Q: The target is an ASCH domain-containing protein from Bacillota: MKKTEHNSVGIMWKNYLETIGESISNTKKEYVSWHFEITEGAANKLAKLVLEGKKKATASSLWVYEYEGEPIPNEGDYSIITDWDGVAVCIIQTKRVEIIPFNLITGEHARKEGEGDLSLEYWRKVHEEFFTEECNTIDKEFTEGMPVIFEEFEVVYI

The starting binder is a nanobody, numbered sequentially along its chain: EVQLVESGGGLVQPGGSLTLSCAASGSKIGLRPAAWYRQAPGKKRELVAGILHFGILEYADSVKGRFTISRDNAKNSVYLQMNSLRAEDTAVYYCAVGGRVPDGDIHWGQGTLVTVSS

Modelled complex:
């Protein structure tokens, strides 16, 4: 079943544009709206972490983007994060996109992603296990040098 | 584009067991988040079990200890083992698979009916 965008998303976008002196009719800015995860509990929990400024980044495999044929994120991209029901929670803007070898991810990167105990050790354990399995599904092999896309973002409107 | 087809539903007596299968085609689902939902007549669709990012498992309280979600990447499939079935488990069961990237869409199957009745 095709899902219609919740009205709150368009309202939030319009209101944001007004704060920066723009309108729906004259803006060249575009957005996408989405929620995290596949369950209500997880979607709402992660949206709250973003809203509270505790989650400021995500990490993904560049190889997966290439396998899927997806464009990597761009600085300046807008996303409207919703809760599970599609209700707008906040607007984020991509601030920085870095492609970093796995073994060069720092504790600062791990803390910005805002998950688990925020430690680099936790980050490495979780991501190595995940990327190893993920690489196998796309005929790649995990290496310490594999390219990680680190996307940092900020909440620009609530 | 991934397509999902559920199977394994049917009529079963209370206390019985069923295994639901969700076969994916069109794309490998890999470690994308996956879940089983169900919807009884006149009720909202509710989570039954999920495999979230990083393999975190989530179960509805009503099915904990009785149902197990699993995945077999070689068969590009997701499963739900249902044991100790009860009448309140009667519903259409739907398979769902998310995206590999944060803003990926959720894909849904058409559902398979499970009826638990004496």

A: All structures and binding outcomes here are predicted from models of the two proteins together, not measured.

Q: In the binder's CDR1, L31 lies against the target's F130, E133 and E134. What does L31Y do?

A: The mutant ranks about the same, so the starting sequence remains the working design. Tyrosine keeps the contacts with F130 and E133 but not E134, and its larger ring apparently adds little on this helix.

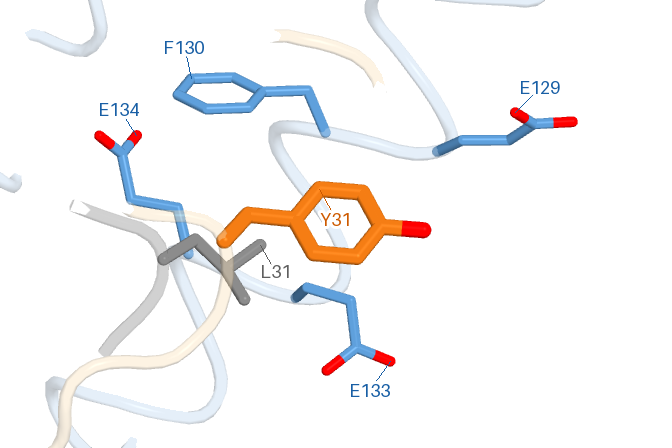
L31Y beside target F130, E133 and E134, with the old side chain gray, the new one orange and target residues blue. Each close-up shows one of several predicted models, with close polar atoms joined by dashes; the text follows the consensus of the predictions, so the two can differ.

Q: L52 in CDR2 touches target E37 and T39. How does L52F fare?

A: It ranks far worse, and leucine stays. The mutant has no reliable modelled arrangement on the target, so the idea that a rigid ring fails to fit here is only an inference.

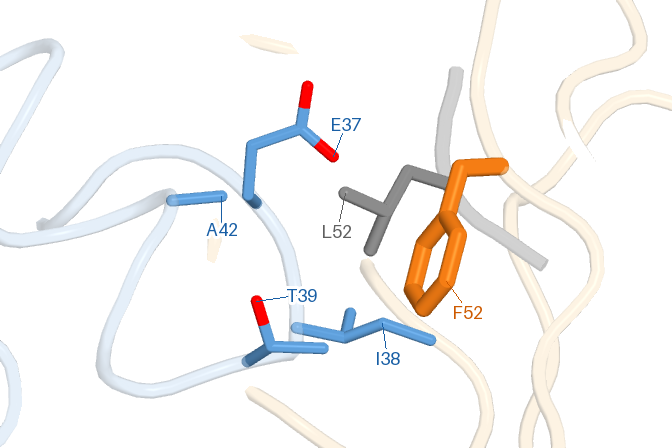
L52F with target E37, I38, T39 and A42.

Q: A96 in CDR3 rests against target I38. What about A96R?

A: Computed binding goes down, and the change is dropped. Arginine touches target W84 instead of I38, while binder I106 loses contact with both. A long, charged side chain probably disrupts this hydrophobic cluster.

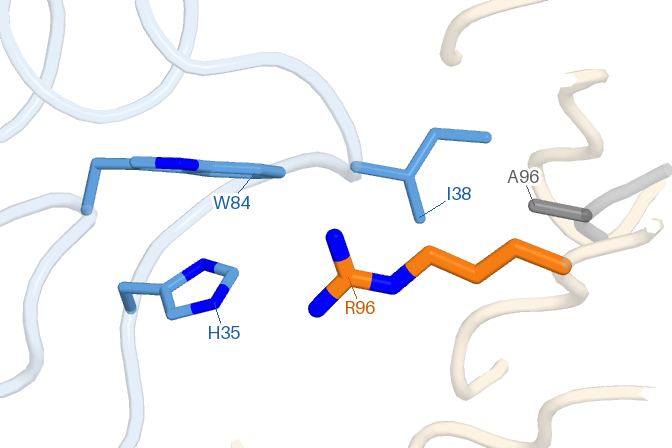
A96R with target H35, I38 and W84.

Q: Nearby, binder G98 only grazes target I38. What happens with G98R?

A: This mutant ranks better and becomes the working design. Arginine hydrogen bonds to the backbone of target H35 and E37 and to the H35 side chain, and lies against F36 and E37. It likely helps by reaching polar groups on this loop that glycine cannot.

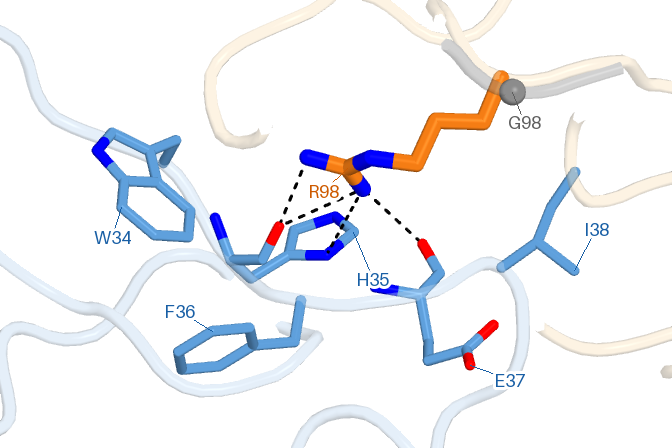
G98R with the target stretch from W34 to I38.

Q: Binder L31 still contacts target F130, E133 and E134. How does L31K compare?

A: Computed binding is essentially unchanged, so leucine remains. Lysine touches F130 and E133 but forms no salt bridge in the model, which may be why its charge brings no benefit beside these glutamates.

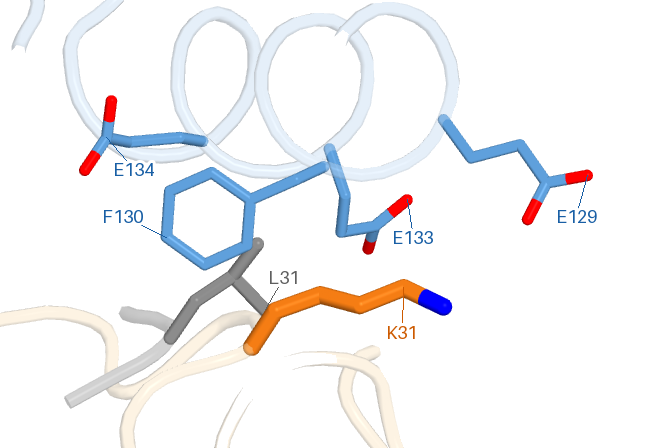
L31K with target E129, F130, E133 and E134.

Q: Binder L52 now sits against target E37, T39 and A42. What does L52Y do?

A: It is predicted to be severely damaging and is discarded. No trustworthy placement emerges, so its contacts are unknown. With phenylalanine and tyrosine faring alike, the site seems to lack room for an aromatic ring.

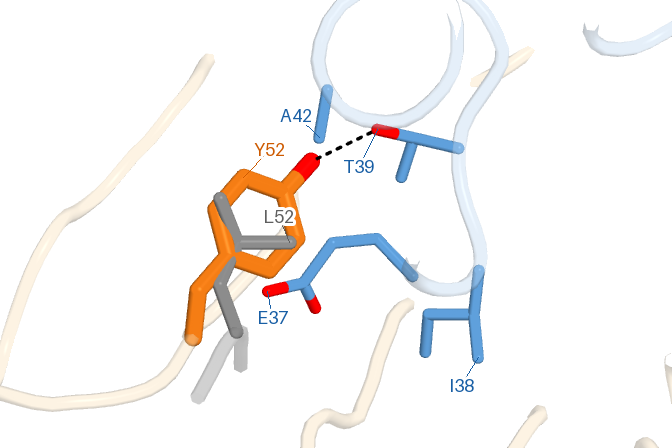
L52Y with target E37, I38, T39 and A42.

Q: H53 in CDR2 touches target F130 and hydrogen bonds through its own backbone to target E37. What about H53R?

A: Computed binding goes up, and H53R joins G98R in the working design. Arginine preserves those contacts and adds a hydrogen bond to the backbone of target A59. Its reach probably matters, and its charge may suit the nearby target E113.

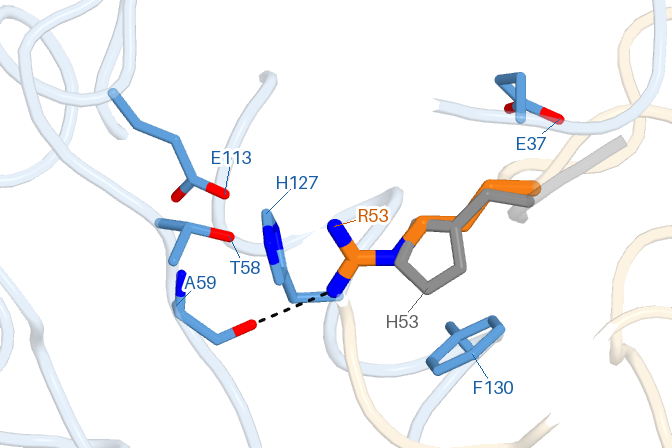
H53R with target E37, A59, E113 and F130.

Q: R100 in CDR3 contacts target V64, Y67 and I138, with a salt bridge to E68 and a hydrogen bond to T137. How does R100Y rank?

A: About level with the working design, which keeps arginine. Tyrosine lies against target V64, Y67, E68 and E134, and its backbone hydrogen bonds to E68. These contacts may offset the lost ones, or the side chain may simply matter little.

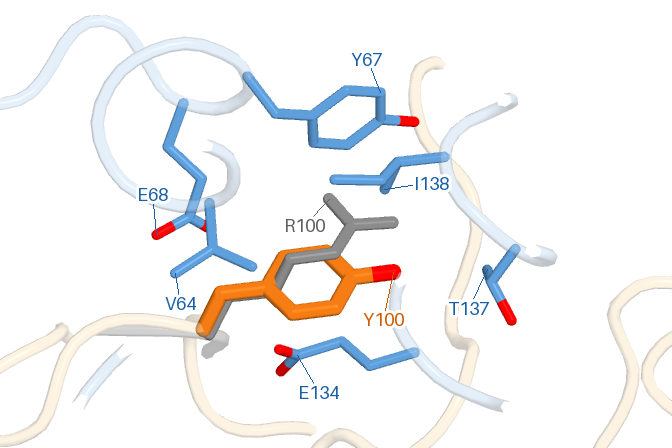
R100Y with target V64, Y67, E68, E134, T137 and I138.

Q: And R100L, replacing that same arginine with a purely hydrophobic residue?

A: It is predicted to be tolerated, with no gain, and is not carried forward. Leucine touches target V64, Y67 and E68 and also makes the backbone hydrogen bond to E68. Binder R32 now forms a salt bridge with E68, so R100's charge appears replaceable.

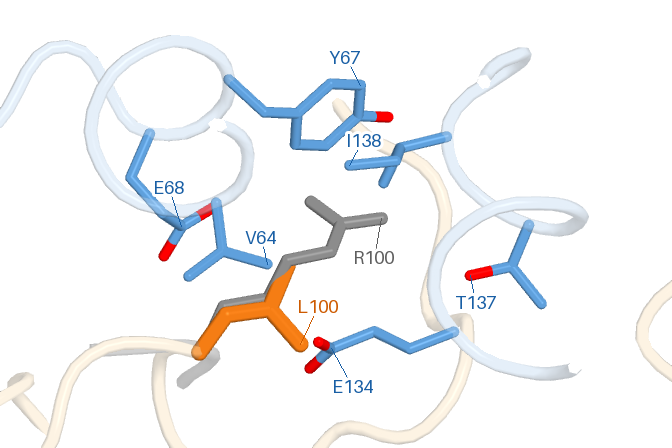
R100L with target V64, Y67, E68, T137 and I138.

Q: P33 in CDR1 leans on target I38. What follows from P33Y?

A: The mutant ranks worse, so proline stays. Tyrosine contacts target E37 as well as I38, but binder L31 loses target F130 and E133, and binder K28 loses T137. The bulky ring seems to shift CDR1 against the target helix.

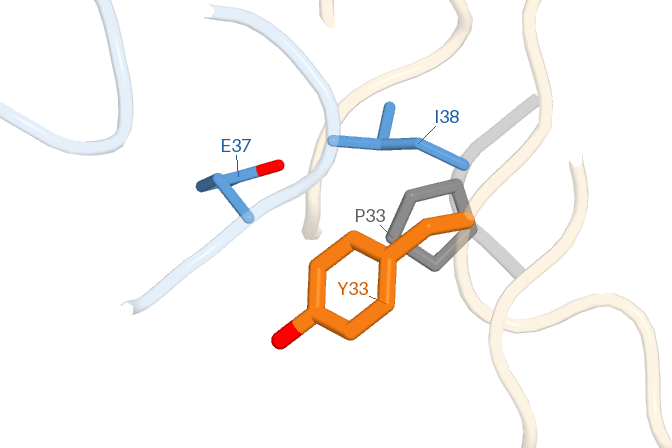
P33Y with target E37 and I38.

Q: Binder L31 currently touches target F130 and E133. What if L31G removes its side chain?

A: That is predicted to be advantageous, and the working design becomes L31G+H53R+G98R. Glycine makes only faint contact with those residues, but R71 in the binder's framework gains a salt bridge with E133. Removing bulk may allow that pair to meet.

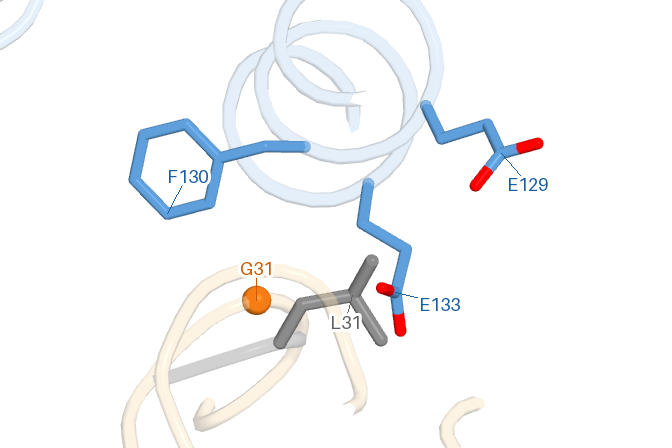
L31G with target E129, F130 and E133.

Q: Next door, binder G30 brushes target E133, E134 and T137. How does G30Y do?

A: Computed binding falls, and glycine is retained. Tyrosine settles against E133, while binder N73 loses its hydrogen bond to that glutamate. The ring may get in the way, or the loop may need glycine's backbone freedom.

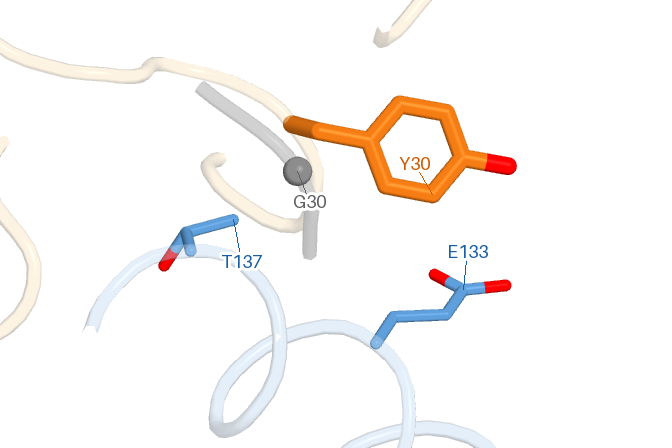
G30Y with target E133 and T137.

Q: Binder G31 has only that faint contact with target F130 and E133. What about G31S?

A: It ranks about the same, and glycine stays. Serine touches F130 and hydrogen bonds to its backbone. Since serine matches glycine, whereas tyrosine and lysine only match leucine, small size looks like the useful property here.

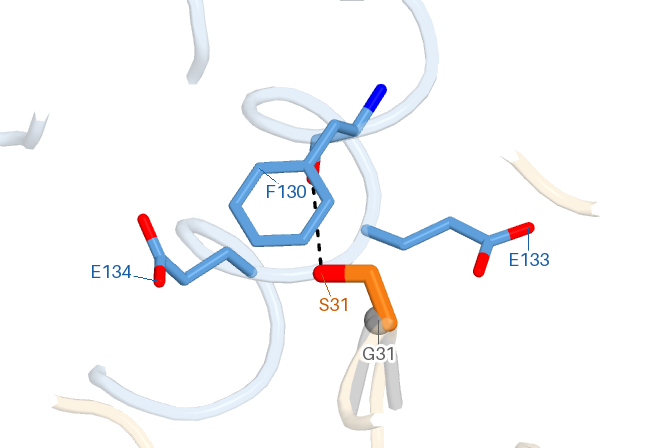
G31S with target F130, E133 and E134.

Q: D103 in CDR3 lies against target W34. What is the effect of D103G?

A: Computed binding holds steady, and the working design is unchanged. Glycine hardly reaches W34, while binder R98 gains contact and a hydrogen bond with target H35. The aspartate side chain probably contributes little, or its loss is compensated.

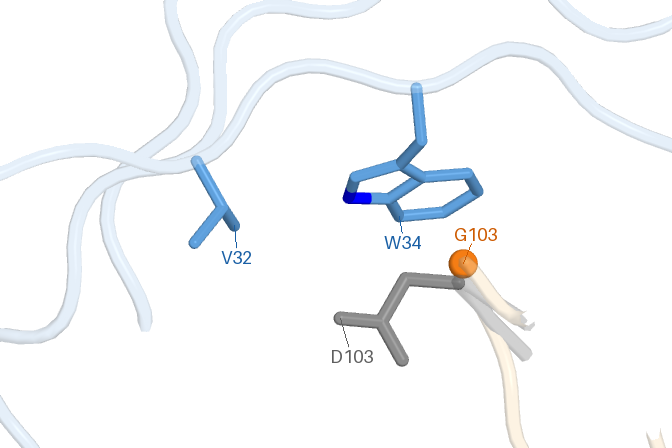
D103G with target V32 and W34.

Q: Binder R100 still engages target V64, Y67, E68, T137 and I138. What does R100G do?

A: The change is predicted to be neutral and is not adopted. Glycine hydrogen bonds to E68 through its backbone, while binder K28 picks up Y67 and binder R32 forms a salt bridge with E68. Together with tyrosine and leucine, this suggests that the backbone and neighbors can cover for the arginine.

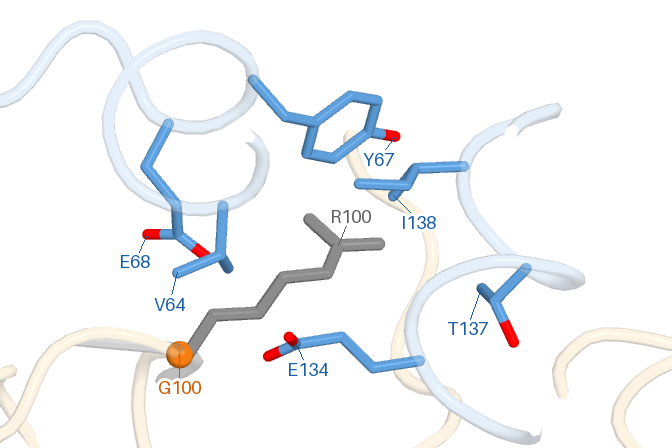
R100G with target V64, Y67, E68, T137 and I138.

Q: Back at binder P33, which contacts target I38, how does P33V compare?

A: It ranks alongside the working design, so proline remains. Valine touches target E37 and I38, as tyrosine does, and binder R53 loses target F130 but gains a salt bridge with E115. The position seems to accept a compact side chain more readily than a large ring.

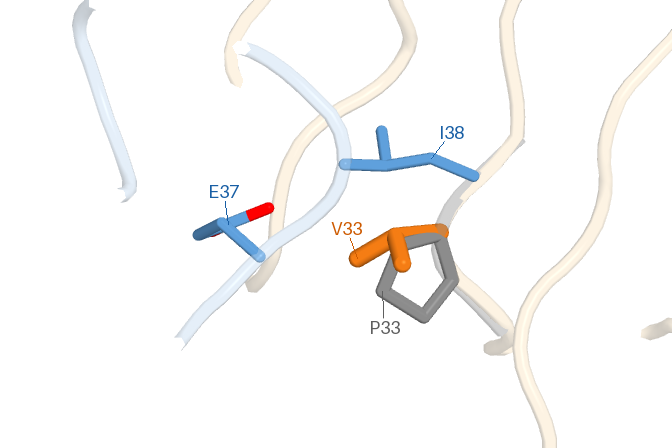
P33V with target E37 and I38.

Q: P102 in CDR3 rests on target Y65. What happens with P102F?

A: It is predicted to be tolerated without improving anything, and proline is kept. Phenylalanine contacts target W34 and T58 instead, and binder R53 loses the salt bridge it makes with target E113 in the working design. The gains and losses may cancel.

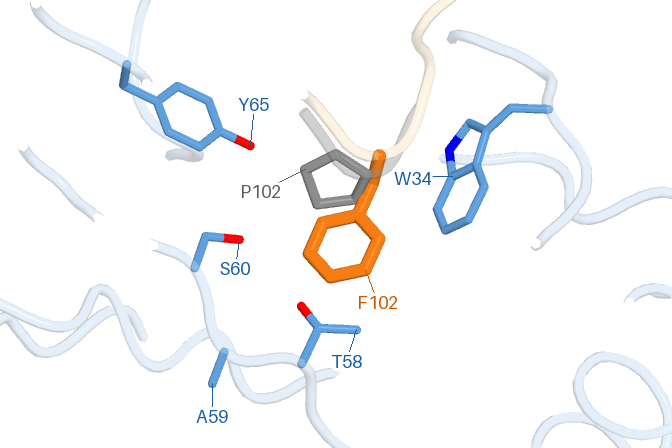
P102F with target W34, T58 and Y65.

Q: Which design ranks best overall?

A: L31G+H53R+G98R, which ranks far better than the start and has a confidently predicted interface: EVQLVESGGGLVQPGGSLTLSCAASGSKIGGRPAAWYRQAPGKKRELVAGILRFGILEYADSVKGRFTISRDNAKNSVYLQMNSLRAEDTAVYYCAVRGRVPDGDIHWGQGTLVTVSS

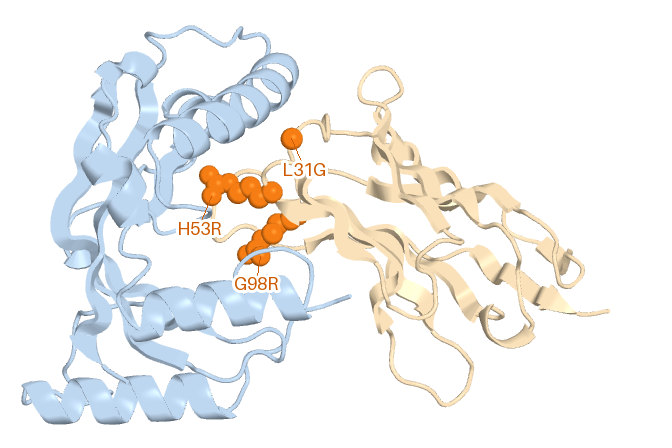
The whole final complex, with the target pale blue, the binder pale orange and the side chains that differ from the start as orange spheres.

Q: What does this target want from a binder?

A: The predictions favor long, positively charged hydrogen bond donors around target E37. Binder R98 bonds to the backbone from H35 to E37, and binder R53 reaches the A59 backbone and E113. They also favor a small residue at binder position 31, with binder R71 and N73 engaging target E133.

In the model, binder P33, A35 and I106 surround target I38, binder Y37 bonds to its backbone, and binder F54 covers target V126, H127 and F130. Binder L47, L52 and E58 meet target T39. Of these positions, only 33 and 52 are varied: 33 suits proline or valine, and 52 strongly prefers leucine to the rings tried.

Binder positions 100, 102 and 103 look permissive, with no gain from the changes tried. The predictions argue against aromatic rings at 52 above all, and also against tyrosine at 30 or 33 and arginine at 96.